Researcher: The target is a DUF5615 domain-containing protein from unclassified Bacteroidota.

Target sequence: MKFLIDVCLGVLIEKKLSESFNYDFKNIRDIDSQMEDTNILKIAYNEKRIIITSDKDFGELIFKNKMKHHGILLLKFDDLPFNNRVDAIINILKNYNKYLDNNFCVYHNNKLRIKKL

Starting nanobody, numbered sequentially rather than by an antibody scheme: DVQLVESGGGSVQAGGSLRLSCAASGKTDDIIIMGWFRQAPGKEREGVAAGDRYTGDTYYADSVKGRFTVSLDNAENTVYLQMNSLKPEDTALYYCAARDHLGGSPLSPENYDYWGQGTQVTVSS

Predicted starting complex, target first:
């Protein structure tokens, strides 16, 4: 599985994910830490990567503006302590990875949902 | 937002079979798992069987394994429960349920958001 990690998740989460999985992770921070969301989507689509982000603006780009994607995991967990945020992402990528491909998924209040157009 | 309507309940003798159906309507595209639950008089509601619309995975209570089969028709937004080799202890009000999220057991009723009104299954000796 191939992922593109948005800068909003932070360097410590980026490190924890690469240590926990043999997935192909690409970090936007390593390309352009100020990259616009539309360009993030283009890279992820062209490289067949699932975007991991906490930026809610991706919802508008997908559902209102109809931009293409290969999967988006939107994490609404800013109210959680750091370790709980790490545990949530690790649990999703370990146990629910087969739901992520080509889907817009939202994690909020300990529940993972799939949003449809 | 989701309406669930069960059908197919009734009375049979022990050893008999019944097939329950549950049709979902409304905002059904978000549903990930559909399940069957039952409640006998004086007992708690318990999970019977469930099916995952995305993976095709199925889940069964130990008491029904080998006798009951859950199946899904995603085009018709319908879940079925084929109940074979019925026993008197299978007598209960059977509920269809649906959930639009992942998290927690597919057989635990607290993890389901949408419920039907139930259909009675009675198995006589």
């Amino acid at each position: 599985m191939k992922f593109l990690i948005d800068v909003c998740l932070g360097v410590l989460i980026e490190k924890k994910l690469s240590e926990s999985f043999n997935y192909d992770f690409k970090n936007i921070r390593d390309i352009d830490s100020q990259m616009e969301d539309t360009n993030i989507l283009k890279i992820a689509y062209n490289e067949k990567r699932i975007i991991i982000t906490s930026d809610k603006d991706f919802g508008e780009l997908i559902f209102k503006n109809k931009m293409k994607h290969h999967g988006i995991l939107l994490l609404k967990f800013d109210d959680l302590p750091f370790n709980n945020r790490v545990d949530a992402i690790i649990n999703i990528l370990k146990n629910y990875n087969k739901y992520l491909d080509n889907n817009f998924c939202v994690y909020h209040n300990n529940k993972l949902r799939i949003k449809k157009l | 937002d989701v309406q669930l309507v069960e059908s197919g309940g009734g009375s049979v003798q022990a050893g008999g079979s019944l097939r329950l159906s549950c049709a979902a309507s409304g905002k059904t595209d978000d549903i990930i798992i559909m399940g069957w639950f039952r409640q006998a008089p004086g007992k708690e509601r318990e999970g019977v069987a469930a099916g995952d619309r995305y993976t095709g995975d199925t889940y069964y209570a130990d008491s029904v394994k080998g006798r009951f089969t859950v199946s899904l028709d995603n085009a018709e937004n319908t879940v079925y429960l084929q109940m074979n080799s019925l026993k008197p202890e299978d007598t209960a009000l059977y509920y269809c349920a649906a959930r639009d999220h992942l998290g927690g057991s597919p057989l635990s009723p607290e993890n389901y958001d949408y419920w039907g009104q139930g259909t009675q299954v009675t198995v006589s000796s």

Modeller: All structures and binding effects here come from prediction, not laboratory measurement.

Researcher: With glutamine in place of the binder's His101 and glutamate in place of Gly103, does the variant bind less well than the start?

Modeller: Yes, it is predicted to bind less well. In the binder's CDR3 loop, His101 rests against target Lys111 and Arg113, while Gly103 grazes target Tyr96. The variant has no reliable placement, so contacts cannot explain the decline.

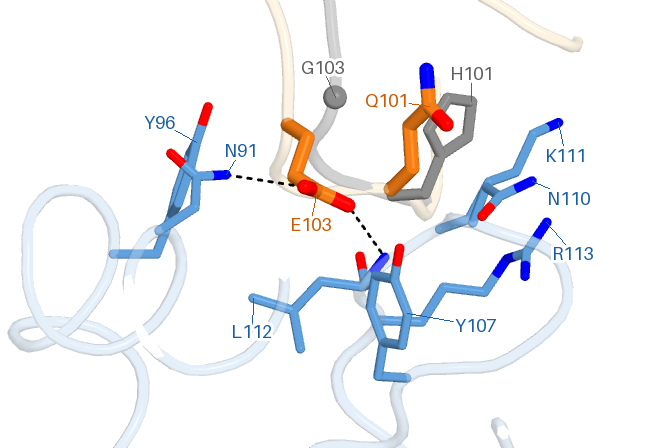
Glutamine in place of His101 and glutamate in place of Gly103, with old side chains gray, new ones orange, and target residues including Tyr96, Lys111 and Arg113 blue. In every panel, a dashed line is a polar contact in that particular model; a bond that most other predictions lack is treated as absent in the text.

Researcher: Is binding impaired by glutamine in place of Asp100 and glutamate in place of His101?

Modeller: Yes, predicted binding is impaired. Binder Asp100 forms a salt bridge with target Arg113, which neutral glutamine only brushes. Glu101 keeps contact with target Lys111 but loses Arg113, and binder Asp57 loses its bridge to target Lys98. The looser hold on Arg113 probably contributes.

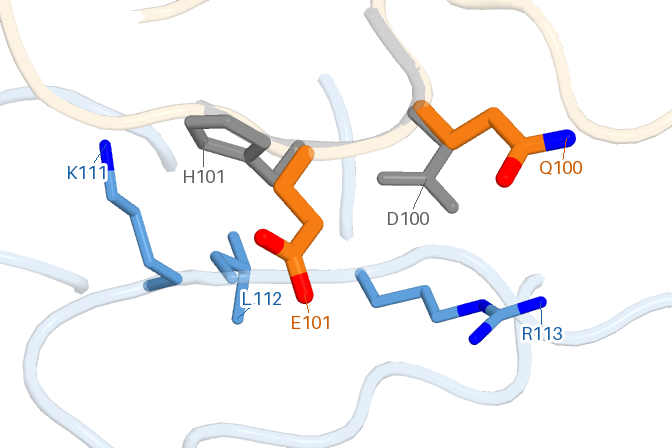
Glutamine in place of Asp100 and glutamate in place of His101, near target Lys111 and Arg113.

Researcher: In what direction, if any, would methionine in place of His101 and lysine in place of Gly103 move binding?

Modeller: Sharply downward in the prediction. Lysine might be unwelcome near the target's positive Lys111 and Arg113, but the modelled arrangement is too uncertain to show what replaces the old contacts.

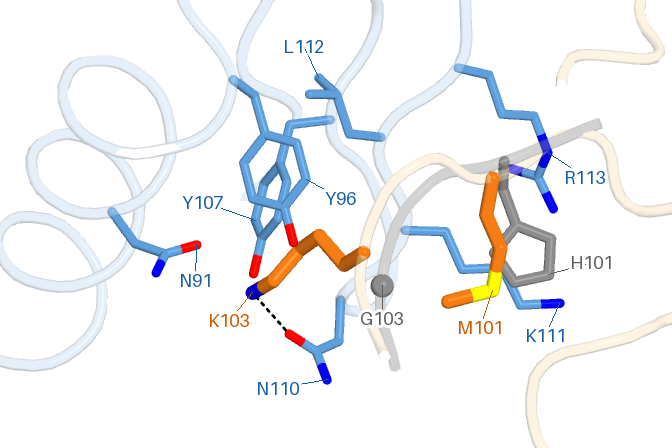
Methionine in place of His101 and lysine in place of Gly103, near target Tyr96, Lys111 and Arg113.

Researcher: Is the effect of glutamate in place of Asp30 and isoleucine in place of Thr55 positive, negative or null?

Modeller: Strongly positive for predicted affinity, making this the running best. In CDR1, Asp30 only skims target Ile114 and Lys116. Glutamate, one carbon longer, lies against target Lys115 and Lys116, forming a salt bridge with the first and a hydrogen bond to the second's backbone.

In CDR2, Ile55 meets target Lys98 and Tyr99 as threonine does, with a more hydrophobic surface. Binder Tyr54 loses its hydrogen bond to target Lys116, and binder Asp57 its bridge to Lys98. Glutamate's reach is a plausible explanation, but the paired swaps share the credit.

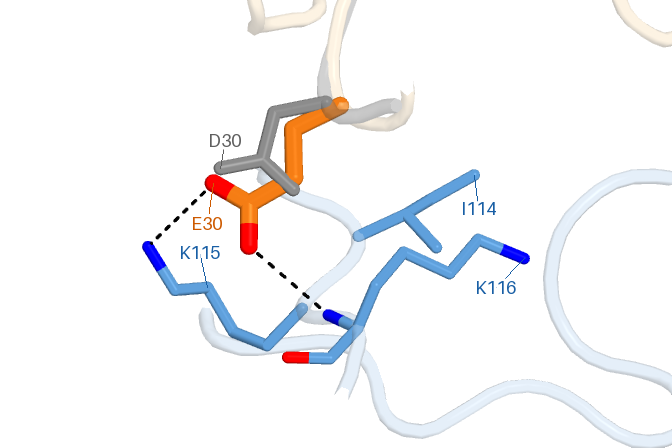
Glutamate in place of Asp30, near target Ile114, Lys115 and Lys116.

Researcher: Would tyrosine in place of His101 make a stronger or weaker binder?

Modeller: Stronger, as modelled, and the swap joins the running best. Both rings lie against target Lys111 and Arg113. The larger tyrosine may offer those long, positively charged side chains more aromatic surface.

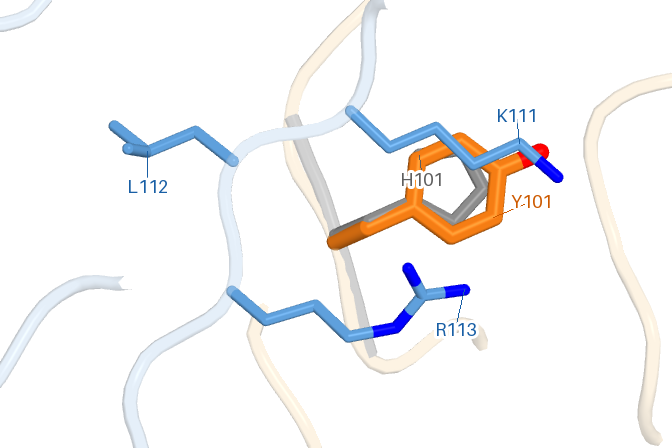
Tyrosine in place of His101, near target Lys111 and Arg113.

Researcher: What's the verdict on serine in place of Asp29 and methionine in place of Leu102?

Modeller: Unfavorable: weaker predicted binding. Asp29 leans on target Lys116, which serine hardly reaches. Leu102 nestles against target Tyr96, Tyr99 and Leu112. Methionine keeps both tyrosines and the backbone hydrogen bond to Leu112, but loses the packing against that residue. Either loss could matter.

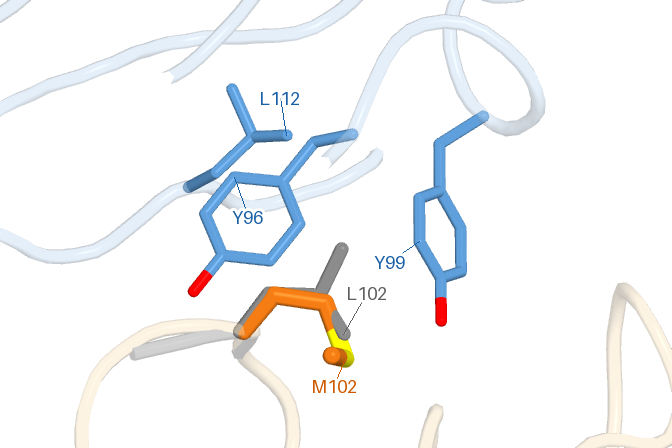
Methionine in place of Leu102, near target Tyr96, Tyr99 and Leu112.

Researcher: Does the variant with isoleucine in place of Tyr54 bind less well than the running best?

Modeller: No, it is expected to bind about as well, and Tyr54 stays. Both side chains contact target Tyr99 and Ile114, suggesting that this hydrophobic patch does not require an aromatic partner.

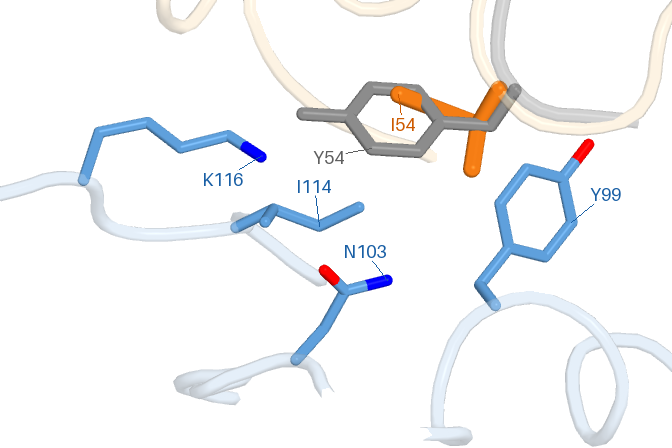
Isoleucine in place of Tyr54, near target Tyr99 and Ile114.

Researcher: Is binding impaired by alanine in place of Ser108?

Modeller: No, computed binding is preserved, though the swap is not carried forward. Neither residue at this CDR3 position makes lasting contact with the target, which may be why removing the hydroxyl matters little.

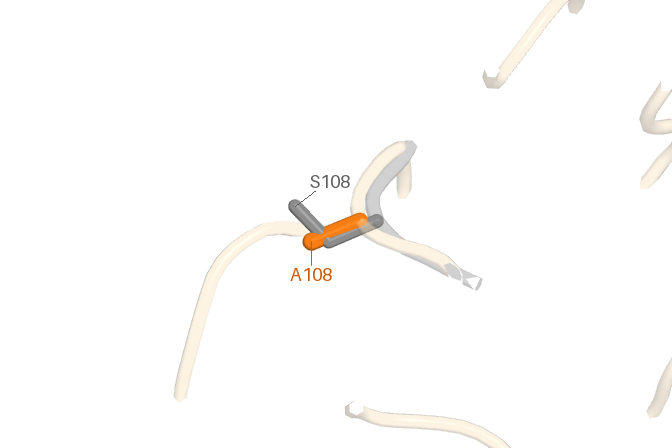
Alanine in place of Ser108, with no target residue close enough to draw.

Researcher: Which way, if any, would valine in place of Tyr54 and methionine in place of Arg99 move binding?

Modeller: Upward, by prediction, and both enter the running best. The smaller valine retains tyrosine's contacts with target Tyr99 and Ile114. Binder position 99 sheds a positive charge but has no consistent target contact before or after. The contacts do not explain the gain, and neither swap can take sole credit.

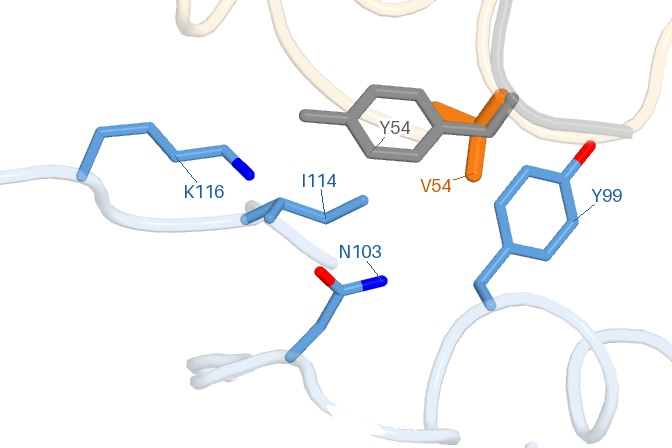
Valine in place of Tyr54, near target Tyr99 and Ile114.

Researcher: Is the effect of phenylalanine in place of Ile55 on affinity positive, negative or null?

Modeller: Negative, as computed. The ring still meets target Lys98 and Tyr99, and binder Asp57 regains its bridge to Lys98, but binder Val54 loses target Ile114. The added bulk may nudge its neighbor off that patch.

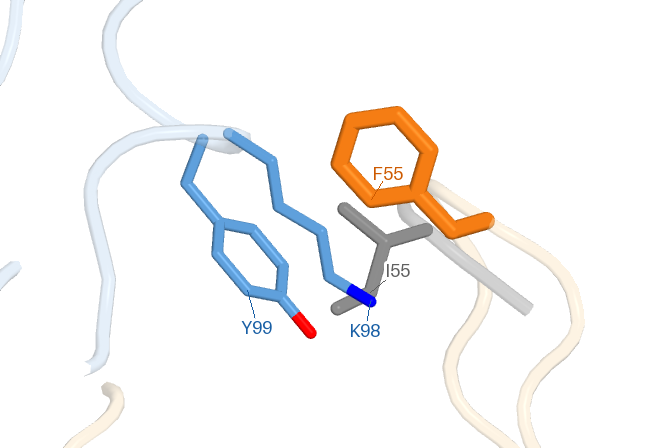
Phenylalanine in place of Ile55, near target Lys98 and Tyr99.

Researcher: With serine in place of Tyr101 and glutamine in place of Leu102, is the binder stronger or weaker?

Modeller: Much weaker in the prediction. Serine still touches target Lys111 and Arg113, but offers no ring. Glutamine keeps leucine's tyrosine contacts and backbone bond and adds a hydrogen bond to target Tyr99, which binder Ile32 now also touches. However, it loses the packing against target Leu112. The additions apparently cannot make up for the lost nonpolar surface.

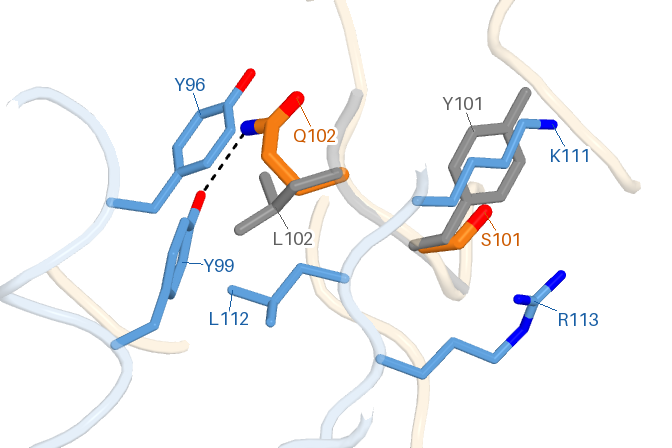
Serine in place of Tyr101 and glutamine in place of Leu102, near target Tyr99, Lys111, Leu112 and Arg113.

Researcher: What's the verdict on arginine in place of Tyr101 and phenylalanine in place of Leu102?

Modeller: Unfavorable: far weaker predicted binding. Arginine would bring positive charge beside target Lys111 and Arg113, and phenylalanine might crowd leucine's niche. Both ideas are conjecture, because the variant's position on the target is uncertain.

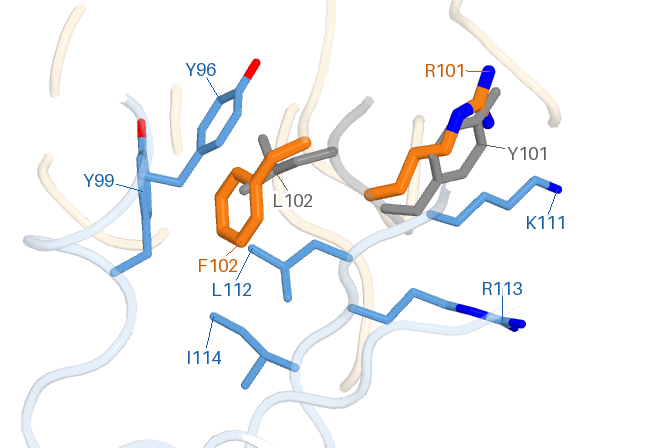
Arginine in place of Tyr101 and phenylalanine in place of Leu102, near target Tyr96, Tyr99, Lys111 and Arg113.

Researcher: Does the variant with isoleucine in place of Val54 and aspartate in place of Gly103 bind less well?

Modeller: Yes, far less well, as modelled. Isoleucine keeps target Tyr99 and Ile114, and aspartate, like glycine, just grazes target Tyr96 and Asn110. Elsewhere, binder Asp100 loses its bridge to target Arg113, and binder Glu30 its packing against target Lys116. Since isoleucine is tolerated at 54 in an earlier variant, aspartate is the likelier cause, perhaps by reshaping CDR3.

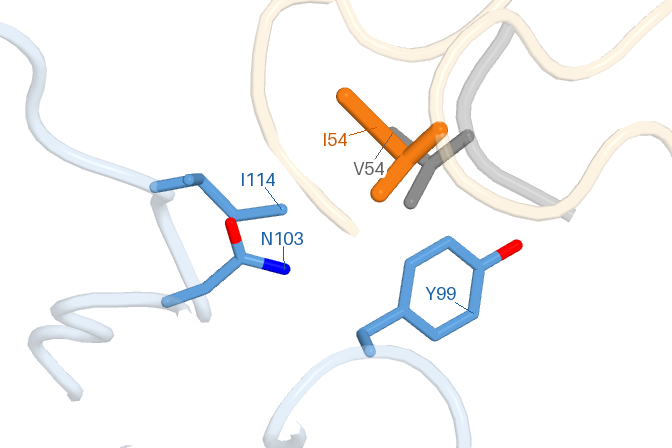
Isoleucine in place of Val54, near target Tyr99 and Ile114.

Researcher: Is binding impaired by tyrosine in place of Ile55?

Modeller: Yes, predicted binding is severely impaired. Tyrosine keeps contact with target Lys98 and Tyr99 and adds a hydrogen bond to the Lys98 backbone. As with phenylalanine, though, binder Val54 loses target Ile114, again suggesting that a ring is too bulky here.

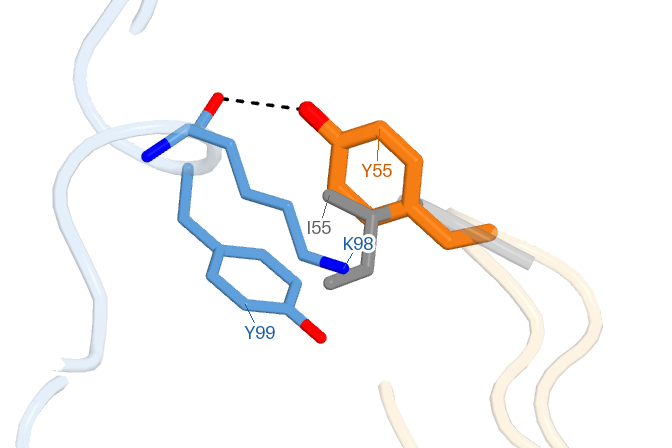
Tyrosine in place of Ile55, near target Lys98 and Tyr99.

Researcher: In what direction, if any, would glutamate in place of Asp29 and lysine in place of Gly103 move binding?

Modeller: Steeply downward, as computed. Glu29 retains little of aspartate's contact with target Lys116. Lys103 only brushes target Tyr96, Asn110 and now Lys111, while binder Ile32 gains target Tyr99. The cost could lie in the fainter Lys116 contact, like charges meeting, or the loss of glycine's flexibility.

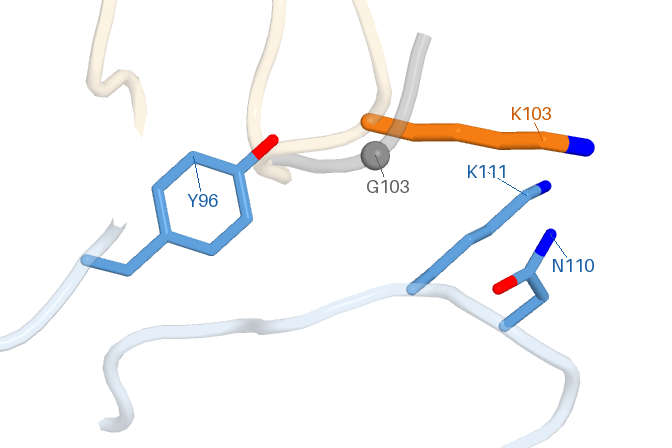
Lysine in place of Gly103, near target Tyr96, Asn110 and Lys111.

Researcher: Is the effect of methionine in place of Leu102 and histidine in place of Gly103 positive, negative or null?

Modeller: Strongly negative for predicted affinity. Methionine keeps all of leucine's contacts this time. Histidine settles against target Asn110, which glycine scarcely meets, and hydrogen-bonds to it, backbone included. Binder Ile32 also gains target Tyr99. These contacts do not explain the drop, though the loop may need glycine's backbone freedom.

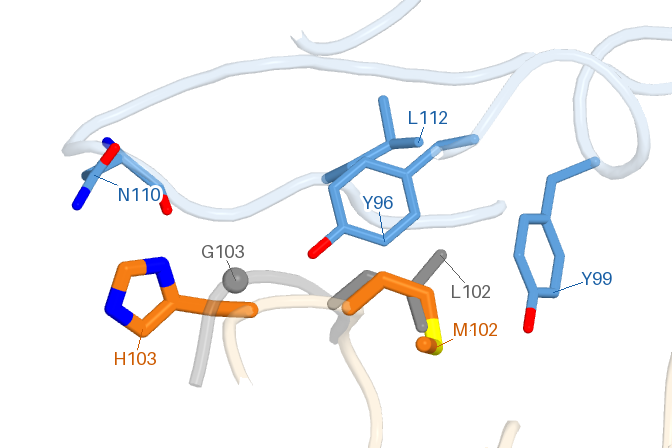
Methionine in place of Leu102 and histidine in place of Gly103, near target Tyr96, Tyr99, Asn110 and Leu112.

Researcher: Which design is best overall?

Modeller: The one with glutamate in place of Asp30, valine in place of Tyr54, isoleucine in place of Thr55, methionine in place of Arg99 and tyrosine in place of His101. It is predicted to bind far better than the start, with a confidently modelled interface.

Final sequence: DVQLVESGGGSVQAGGSLRLSCAASGKTDEIIIMGWFRQAPGKEREGVAAGDRVIGDTYYADSVKGRFTVSLDNAENTVYLQMNSLKPEDTALYYCAAMDYLGGSPLSPENYDYWGQGTQVTVSS

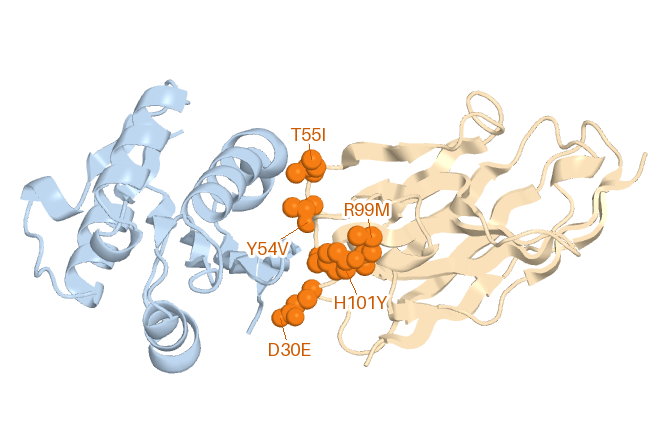
The final complex, with the target pale blue, the binder pale orange and side chains differing from the start as orange spheres.

Researcher: What does this target want from a binder?

Modeller: The predictions favor acidic side chains that reach its basic ones: binder Glu30 to target Lys115, Asp100 to target Arg113, and Asp29 beside target Lys116. They also favor binder Tyr101 across target Lys111 and Arg113.

Elsewhere they prefer branched hydrophobic residues. Binder Leu102 sits among target Tyr96, Tyr99 and Leu112, pairing backbones with the last. Val54 covers target Tyr99 and Ile114, and Ile55 meets target Lys98 and Tyr99. Binder Ile32 touches target Ile114 and Asp52 hydrogen-bonds to target Tyr99, though no swap tests either.

The predictions argue against aromatic rings at binder position 55, and against replacing Leu102 or Gly103, although those two change only in paired swaps. Extra hydrogen bonds alone are no assurance of better predicted binding.